A minibinder against WD repeat-containing protein 90-like

The starting design is a 91-residue minibinder that rests its first helix and fourth strand against a strand and nearby loops of WD repeat-containing protein 90-like isoform X2 from Hemicordylus capensis. All structures and effects described here are computed predictions, unverified by experiment.

Target sequence: MASFLEWCLFQRGLHGQLYEFTASDEMPRTVAFHPSQQIFACGFDTGVVRTISLAASKLLEEHKQHHDSITGLIFSPDGNFMYSCCARGTLALYNCAVQKSHIVRVLANVVVQDADHGPDALSISADGHLLAFVGPSEYIVTLMDARSLDEAI

Starting design: RRKRHRRKGELLEDAEEEAREFVEDQINVEVLSIENIDTSSDEDEYYFEFEARVDNNGRVRIAGVEVVYDKEDTDEVDAFIIDYNPSDLRR

Computed backbone of the complex, before any changes:
Amino acid sequence: MASFLEWCLFQRGLHGQLYEFTASDEMPRTVAFHPSQQIFACGFDTGVVRTISLAASKLLEEHKQHHDSITGLIFSPDGNFMYSCCARGTLALYNCAVQKSHIVRVLANVVVQDADHGPDALSISADGHLLAFVGPSEYIVTLMDARSLDEAI
Amino acid sequence: RRKRHRRKGELLEDAEEEAREFVEDQINVEVLSIENIDTSSDEDEYYFEFEARVDNNGRVRIAGVEVVYDKEDTDEVDAFIIDYNPSDLRR
């Protein structure tokens, strides 16, 4: 009944399903559900982002783009895109509307959020058109077009 | 298990292959060519910077890639995209 991912253990606990990542020695920092599919993403203190199918109980993709703790991880409201950032300030955009999700843009040094704060560095508008974050300096709030990652003012 | 101490000059071809594989896997594109544009090091690590020319839906785009080796164990390698700008990816 319990399934194993190469990097975690599925099991039933007192309060539902448990995903235990002790085999990878990576500490999960944040999670984000896909808005309409049985998929979640997990961001780790190493910067790894993994997408996991609940329906199939397996790893879908592993993204090793970031090399510092994940400080933000979200899906767009339509589920077609995912956004991640890390403590070094890098922001990555992924196309998730295809069979193999992949990076479509990376911006260096744009998000200001360190690992000591919660992993809430990114916010997206309800219609999915604007991505908001603090950066590239601690006194700036940036609003970007979420689909292109061009600045929107 | 056993650490391997390769010199920087021995790593360039390996780093180029690592960069190519990383770009093709993470951006899901074909790398058309790749060029080493910088090599450097600090006390702890070797750094290799590449520009990868990729075919994205029939258009050539540039991805900046860094590959980093641990000097104490050169089998420990990481890669990441420095930048990748899709603004030229219109149709």

On the binder's helix, Phe22 lies against target Lys64, Asp25 forms a salt bridge with target Lys100, and Gln26 shares a backbone hydrogen bond with target Ile103. The binder's strand runs past target His67 and Gln65, continuing to Tyr84, which meets target Val104 and Val106.

Round 1 tries F22E/Y84D, which would seem to leave predicted affinity far lower. Both binder rings, one on target Lys64 and one on Val104, become acids, and the variant cannot be placed reliably. Lost nonpolar packing is a plausible cause, though neither mutation is tested alone.

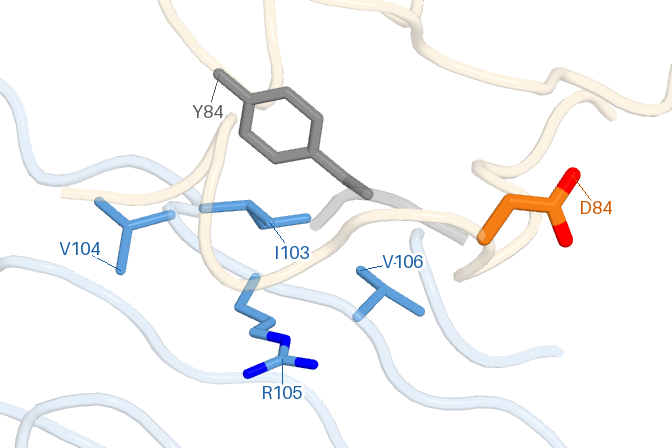
Y84D laid onto the earlier pose, with the old side chain gray, the new one orange and target Ile103 to Val106 blue. Throughout, dashed lines are the polar contacts of just the one model drawn; the description keeps to bonds found in a majority of the models.

Round 2 makes D78P, and modelled affinity is seemingly far below that of the current lead, still the starting design. Binder Asp78 leans on target His67, whereas the variant has no dependable pose. Proline lacks an amide hydrogen and restricts the backbone, so it may distort the fourth strand.

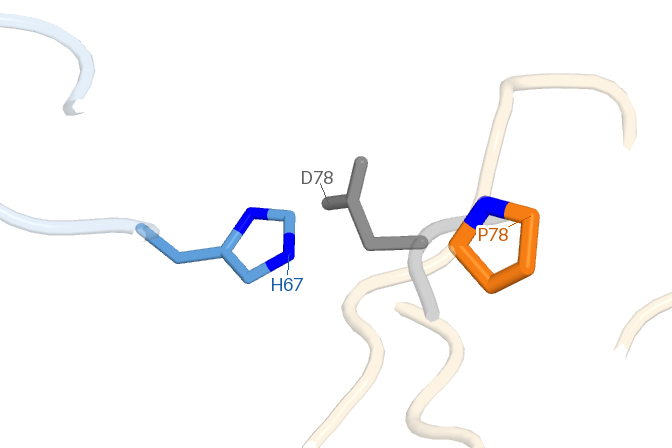
D78P laid onto the earlier pose beside target His67.

Round 3 checks I27L in silico, and it looks like a wash. Ile27, on the binder's helix, only grazes target His102 and Ile103. Leucine settles against Ile103, and binder Gln26 gains a hydrogen bond to the backbone of target Lys64, but these bring no evident benefit and the mutation is set aside.

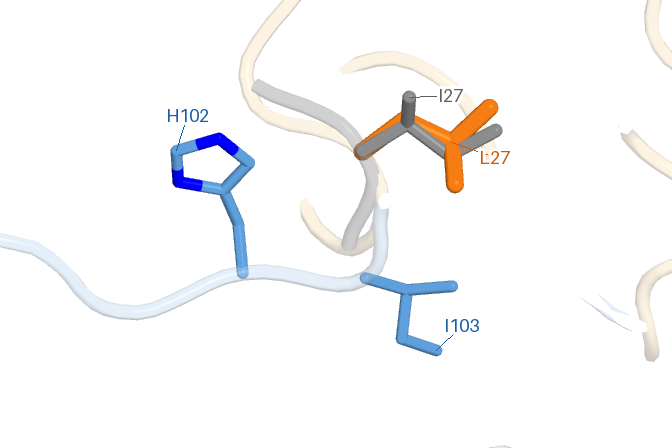
I27L beside target His102 and Ile103.

In round 4, the D78N/F80S/I81F/Y84I variant's predicted engagement fades sharply. These fourth-strand positions cover target His67, Gln65, Val104 and Val106, and no convincing complex remains once they change. Removing two rings while adding another probably spoils the strand's fit.

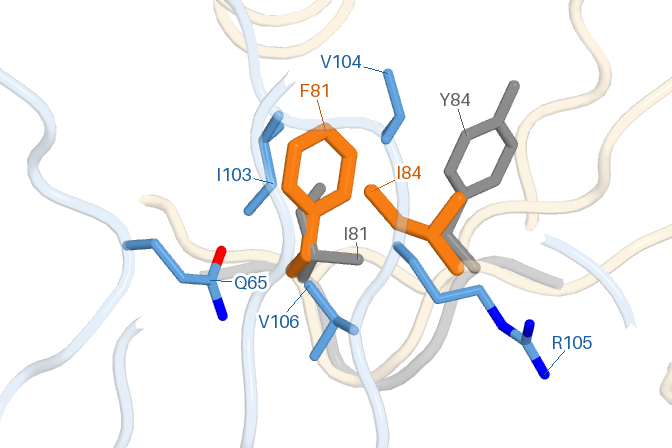
Y84I and I81F with target Gln65 and Ile103 to Val106.

Round 5 introduces Q26F, which appears to lower computed affinity greatly. Binder Gln26 holds target Ile103 through its backbone, and with phenylalanine the binder's placement becomes uncertain. There may be no room for a rigid ring at this end of the helix.

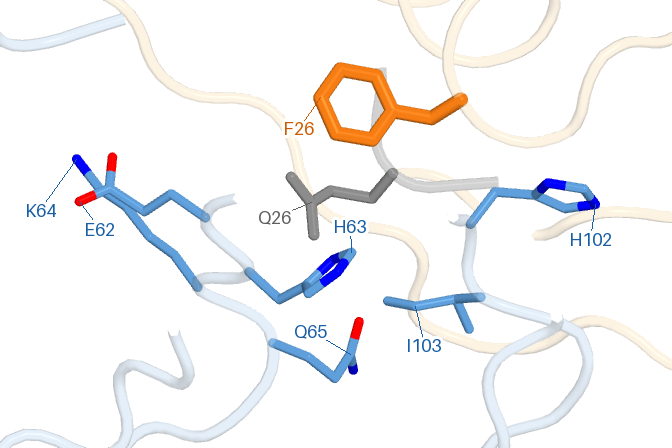
Q26F among target Glu62 to Gln65, His102 and Ile103.

Round 6 makes Q26G, and predicted affinity is higher than the current lead's. Glycine keeps the backbone bond to target Ile103, which needs no side chain. Taken with the phenylalanine result, this suggests a tight spot where less bulk is better. The Q26G variant becomes the current lead.

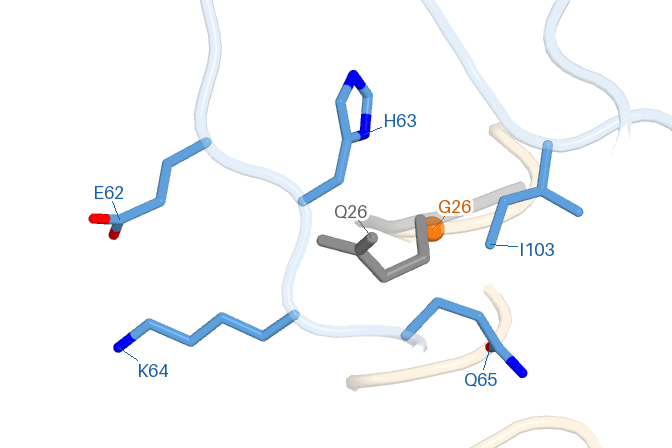
Q26G among target Glu62 to Gln65 and Ile103.

Round 7 checks F80R/I81H in silico, and it looks like a major downgrade. Binder Phe80 covers target Gln65 and His67, while Ile81 sits against target Gln65 and Val106. With charged or polar replacements there is no reliable pose, suggesting that this stretch needs a hydrophobic surface.

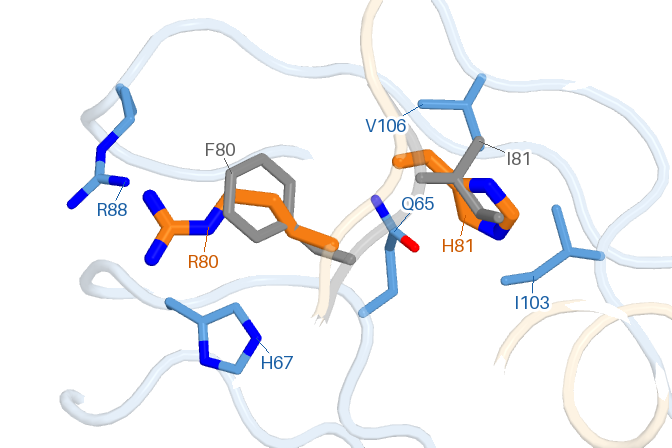
I81H and F80R laid onto the earlier pose near target Gln65, His67, Arg88, Ile103 and Val106.

In round 8, F22K is expected to weaken engagement severely. The binder ring lying along target Lys64 becomes another lysine, and no arrangement is predicted with confidence. Like charges may repel, but loss of the flat packing surface would also fit the earlier variant containing glutamate here.

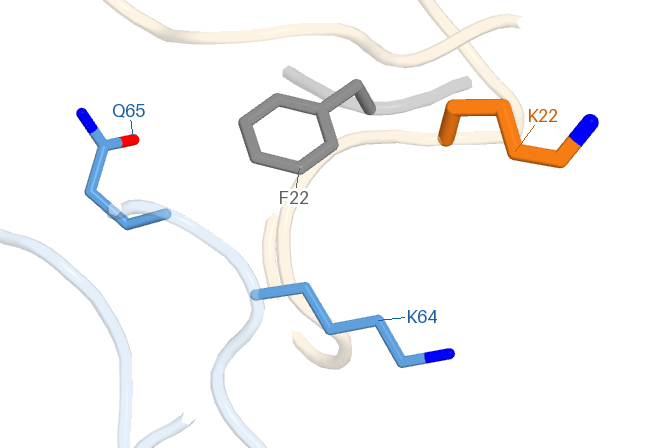
F22K laid onto the earlier pose beside target Lys64 and Gln65.

Round 9 combines F22M/D25E/N28F/I81F, which would seem to leave modelled affinity far lower. The original residues touch target Lys64, Lys100, His102, Gln65 and Val106, and the variant has no trustworthy pose. It shares I81F with round 4 and again removes binder Phe22, making both suspects without isolating either.

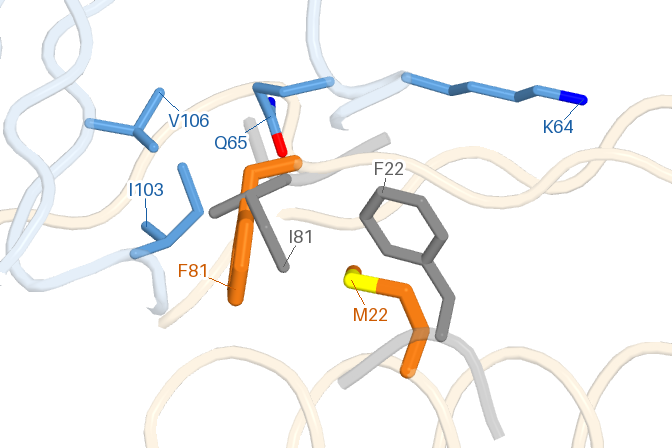
I81F and F22M with target Lys64, Gln65, Ile103 and Val106.

Round 10 tries D83N/L89V, and predicted affinity is about the same as the current lead's. Binder position 83 only brushes target Val106 either way. Shortening Leu89 in the binder's tail loses its contact with target Arg105, but binder Pro86 now meets that residue, perhaps compensating. Neither mutation is kept.

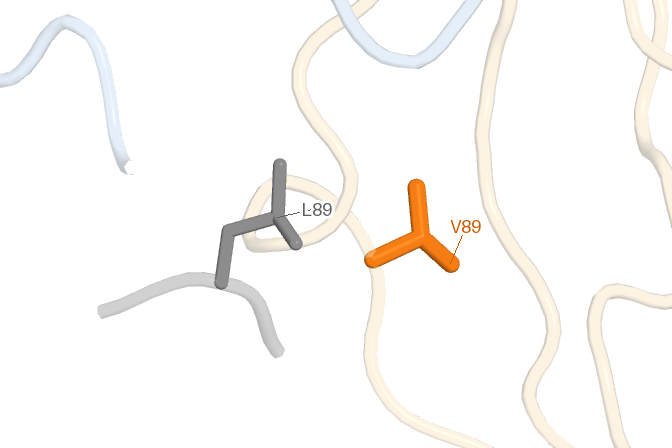
L89V, with the old binder laid onto the new pose and no target residue close enough to draw.

Round 11 checks N28A in silico, and it looks like a downgrade. In the loop after the binder's helix, both asparagine and alanine rest on target His102, so the contacts do not explain the loss. Asn28 stays.

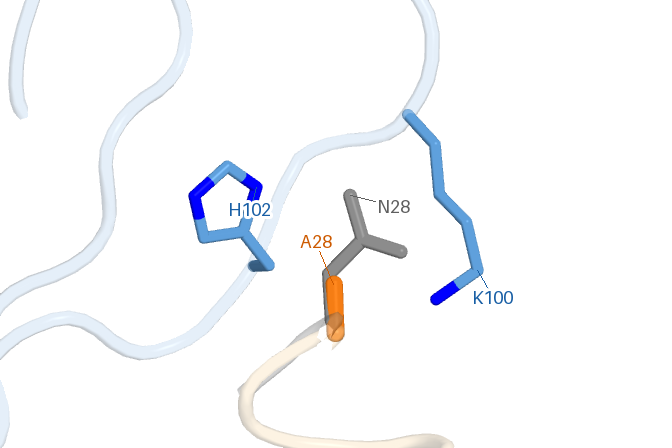
N28A beside target Lys100 and His102.

In round 12, the E16R/I27L/N56L/Y84F variant's engagement is predicted to strengthen. Binder Phe84 lacks tyrosine's hydroxyl but retains the packing against target Val104 and the backbone bond to Val106, while binder Leu27 settles onto target Ile103. The pose shifts, bringing binder Asn28 against target Lys100 and binder Pro86 against target Arg105. Binder positions 16, in the helix, and 56, in the second strand, make no lasting target contact. Leucine and phenylalanine plausibly suit this nonpolar patch, but I27L alone was neutral and no single mutation can take the credit. All four carry forward.

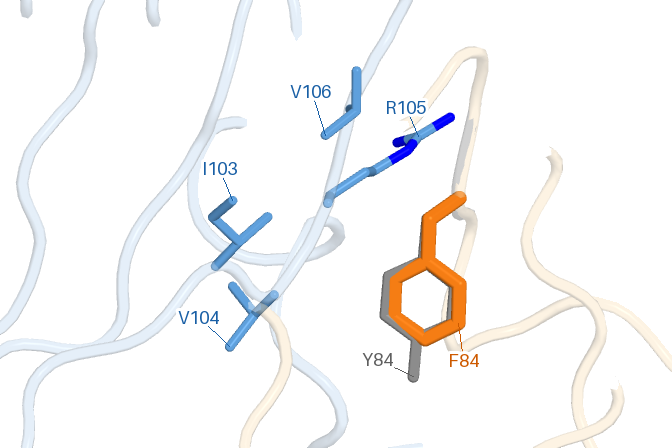
Y84F beside target Ile103 to Val106.

Round 13 adds H5R/D88E, which appears to raise computed affinity. Both lie in binder loops and have no steady hold on the target before or after. Elsewhere, binder Phe84 gains a backbone hydrogen bond to target Arg105, and binder Asn85 comes to rest on the same arginine. The effect may be indirect, and its mechanism is unclear. Both mutations join the current lead.

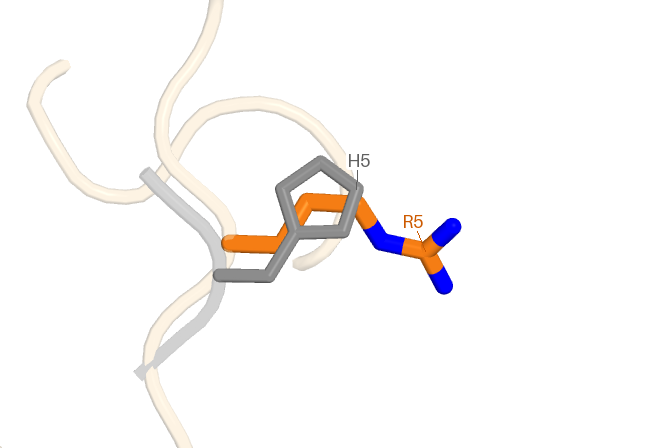
H5R, with no target residue close enough to draw.

Round 14 makes F22Y/G26Q/N36L/F84Y, and modelled affinity is lower than the current lead's. The pose shifts, and binder Tyr22 hydrogen bonds to target Gln65 and the backbone of Lys64, while binder Tyr84 lacks the bond to target Arg105. Binder Gln26 keeps its backbone bond, and position 36, in the first strand, stays off the interface. Undoing two retained mutations may outweigh the new polar contacts, so F22Y cannot be judged separately.

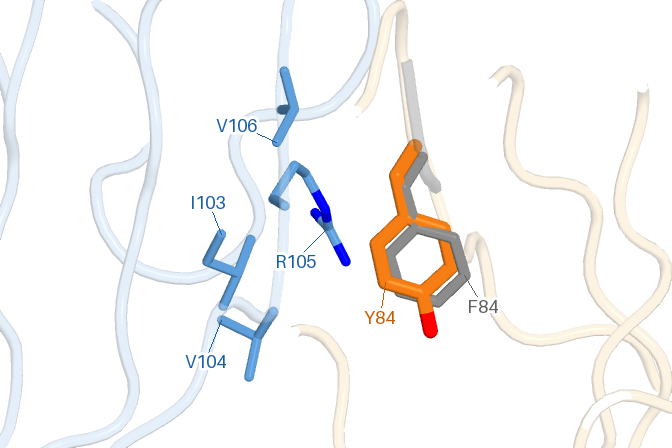
F84Y beside target Ile103 to Val106.

Round 15 checks N28D/D78A/A79L/I81T in silico, and it looks like a steep downgrade. The binder adopts a different pose, with Asp28 no longer resting on target Lys100 and His102. The mutated strand positions give up their packing and backbone bonds at target Gln65 and His67 and merely skim Arg105, Leu107 and Ala108. The original side chains probably help align the strand for those bonds.

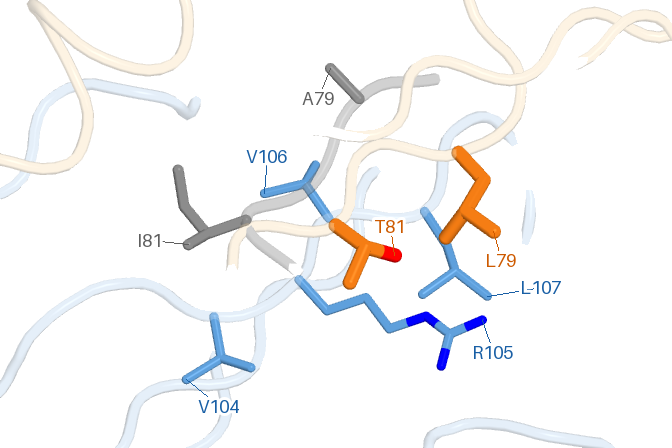
I81T and A79L, with the old binder laid onto the new pose, near target Val104 to Leu107.

The best design overall comes from round 13. It carries H5R/E16R/Q26G/I27L/N56L/Y84F/D88E and is predicted to bind far better than the start, with a confidently modelled interface.

Final design: RRKRRRRKGELLEDAREEAREFVEDGLNVEVLSIENIDTSSDEDEYYFEFEARVDLNGRVRIAGVEVVYDKEDTDEVDAFIIDFNPSELRR

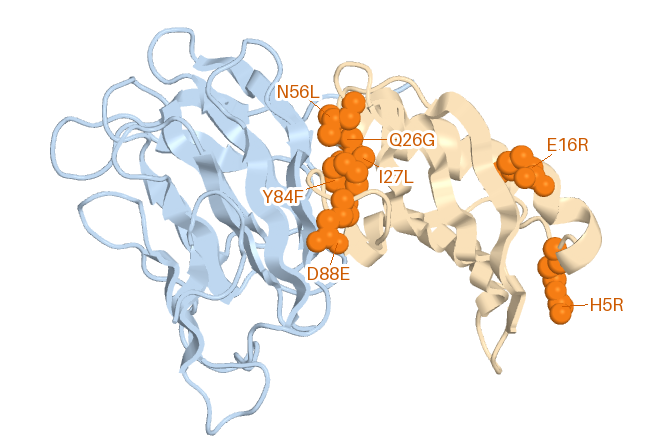
The whole final complex, with the target pale blue, the binder pale orange and side chains that differ from the start as orange spheres.

The predictions favor a binder that hydrogen bonds to the target's backbone at Ile103 and Val106 and packs closely around them. In and just after the helix, they favor phenylalanine at 22 against target Lys64, aspartate at 25 opposite Lys100, glycine at 26 and an aliphatic residue at 27 beside Ile103, and asparagine at 28 on His102. On the fourth strand, they favor Asp78 and Ala79 at target His67, hydrophobic Phe80 and Ile81 around target Gln65, and a ring at 84 on target Val104, followed by Asn85 and Pro86 against target Arg105. Several of these preferences rest only on combined mutations. The changes to avoid, on these predictions, are charge at 22, bulk at 26, alanine at 28, proline at 78, and polar replacements for the strand's hydrophobic residues.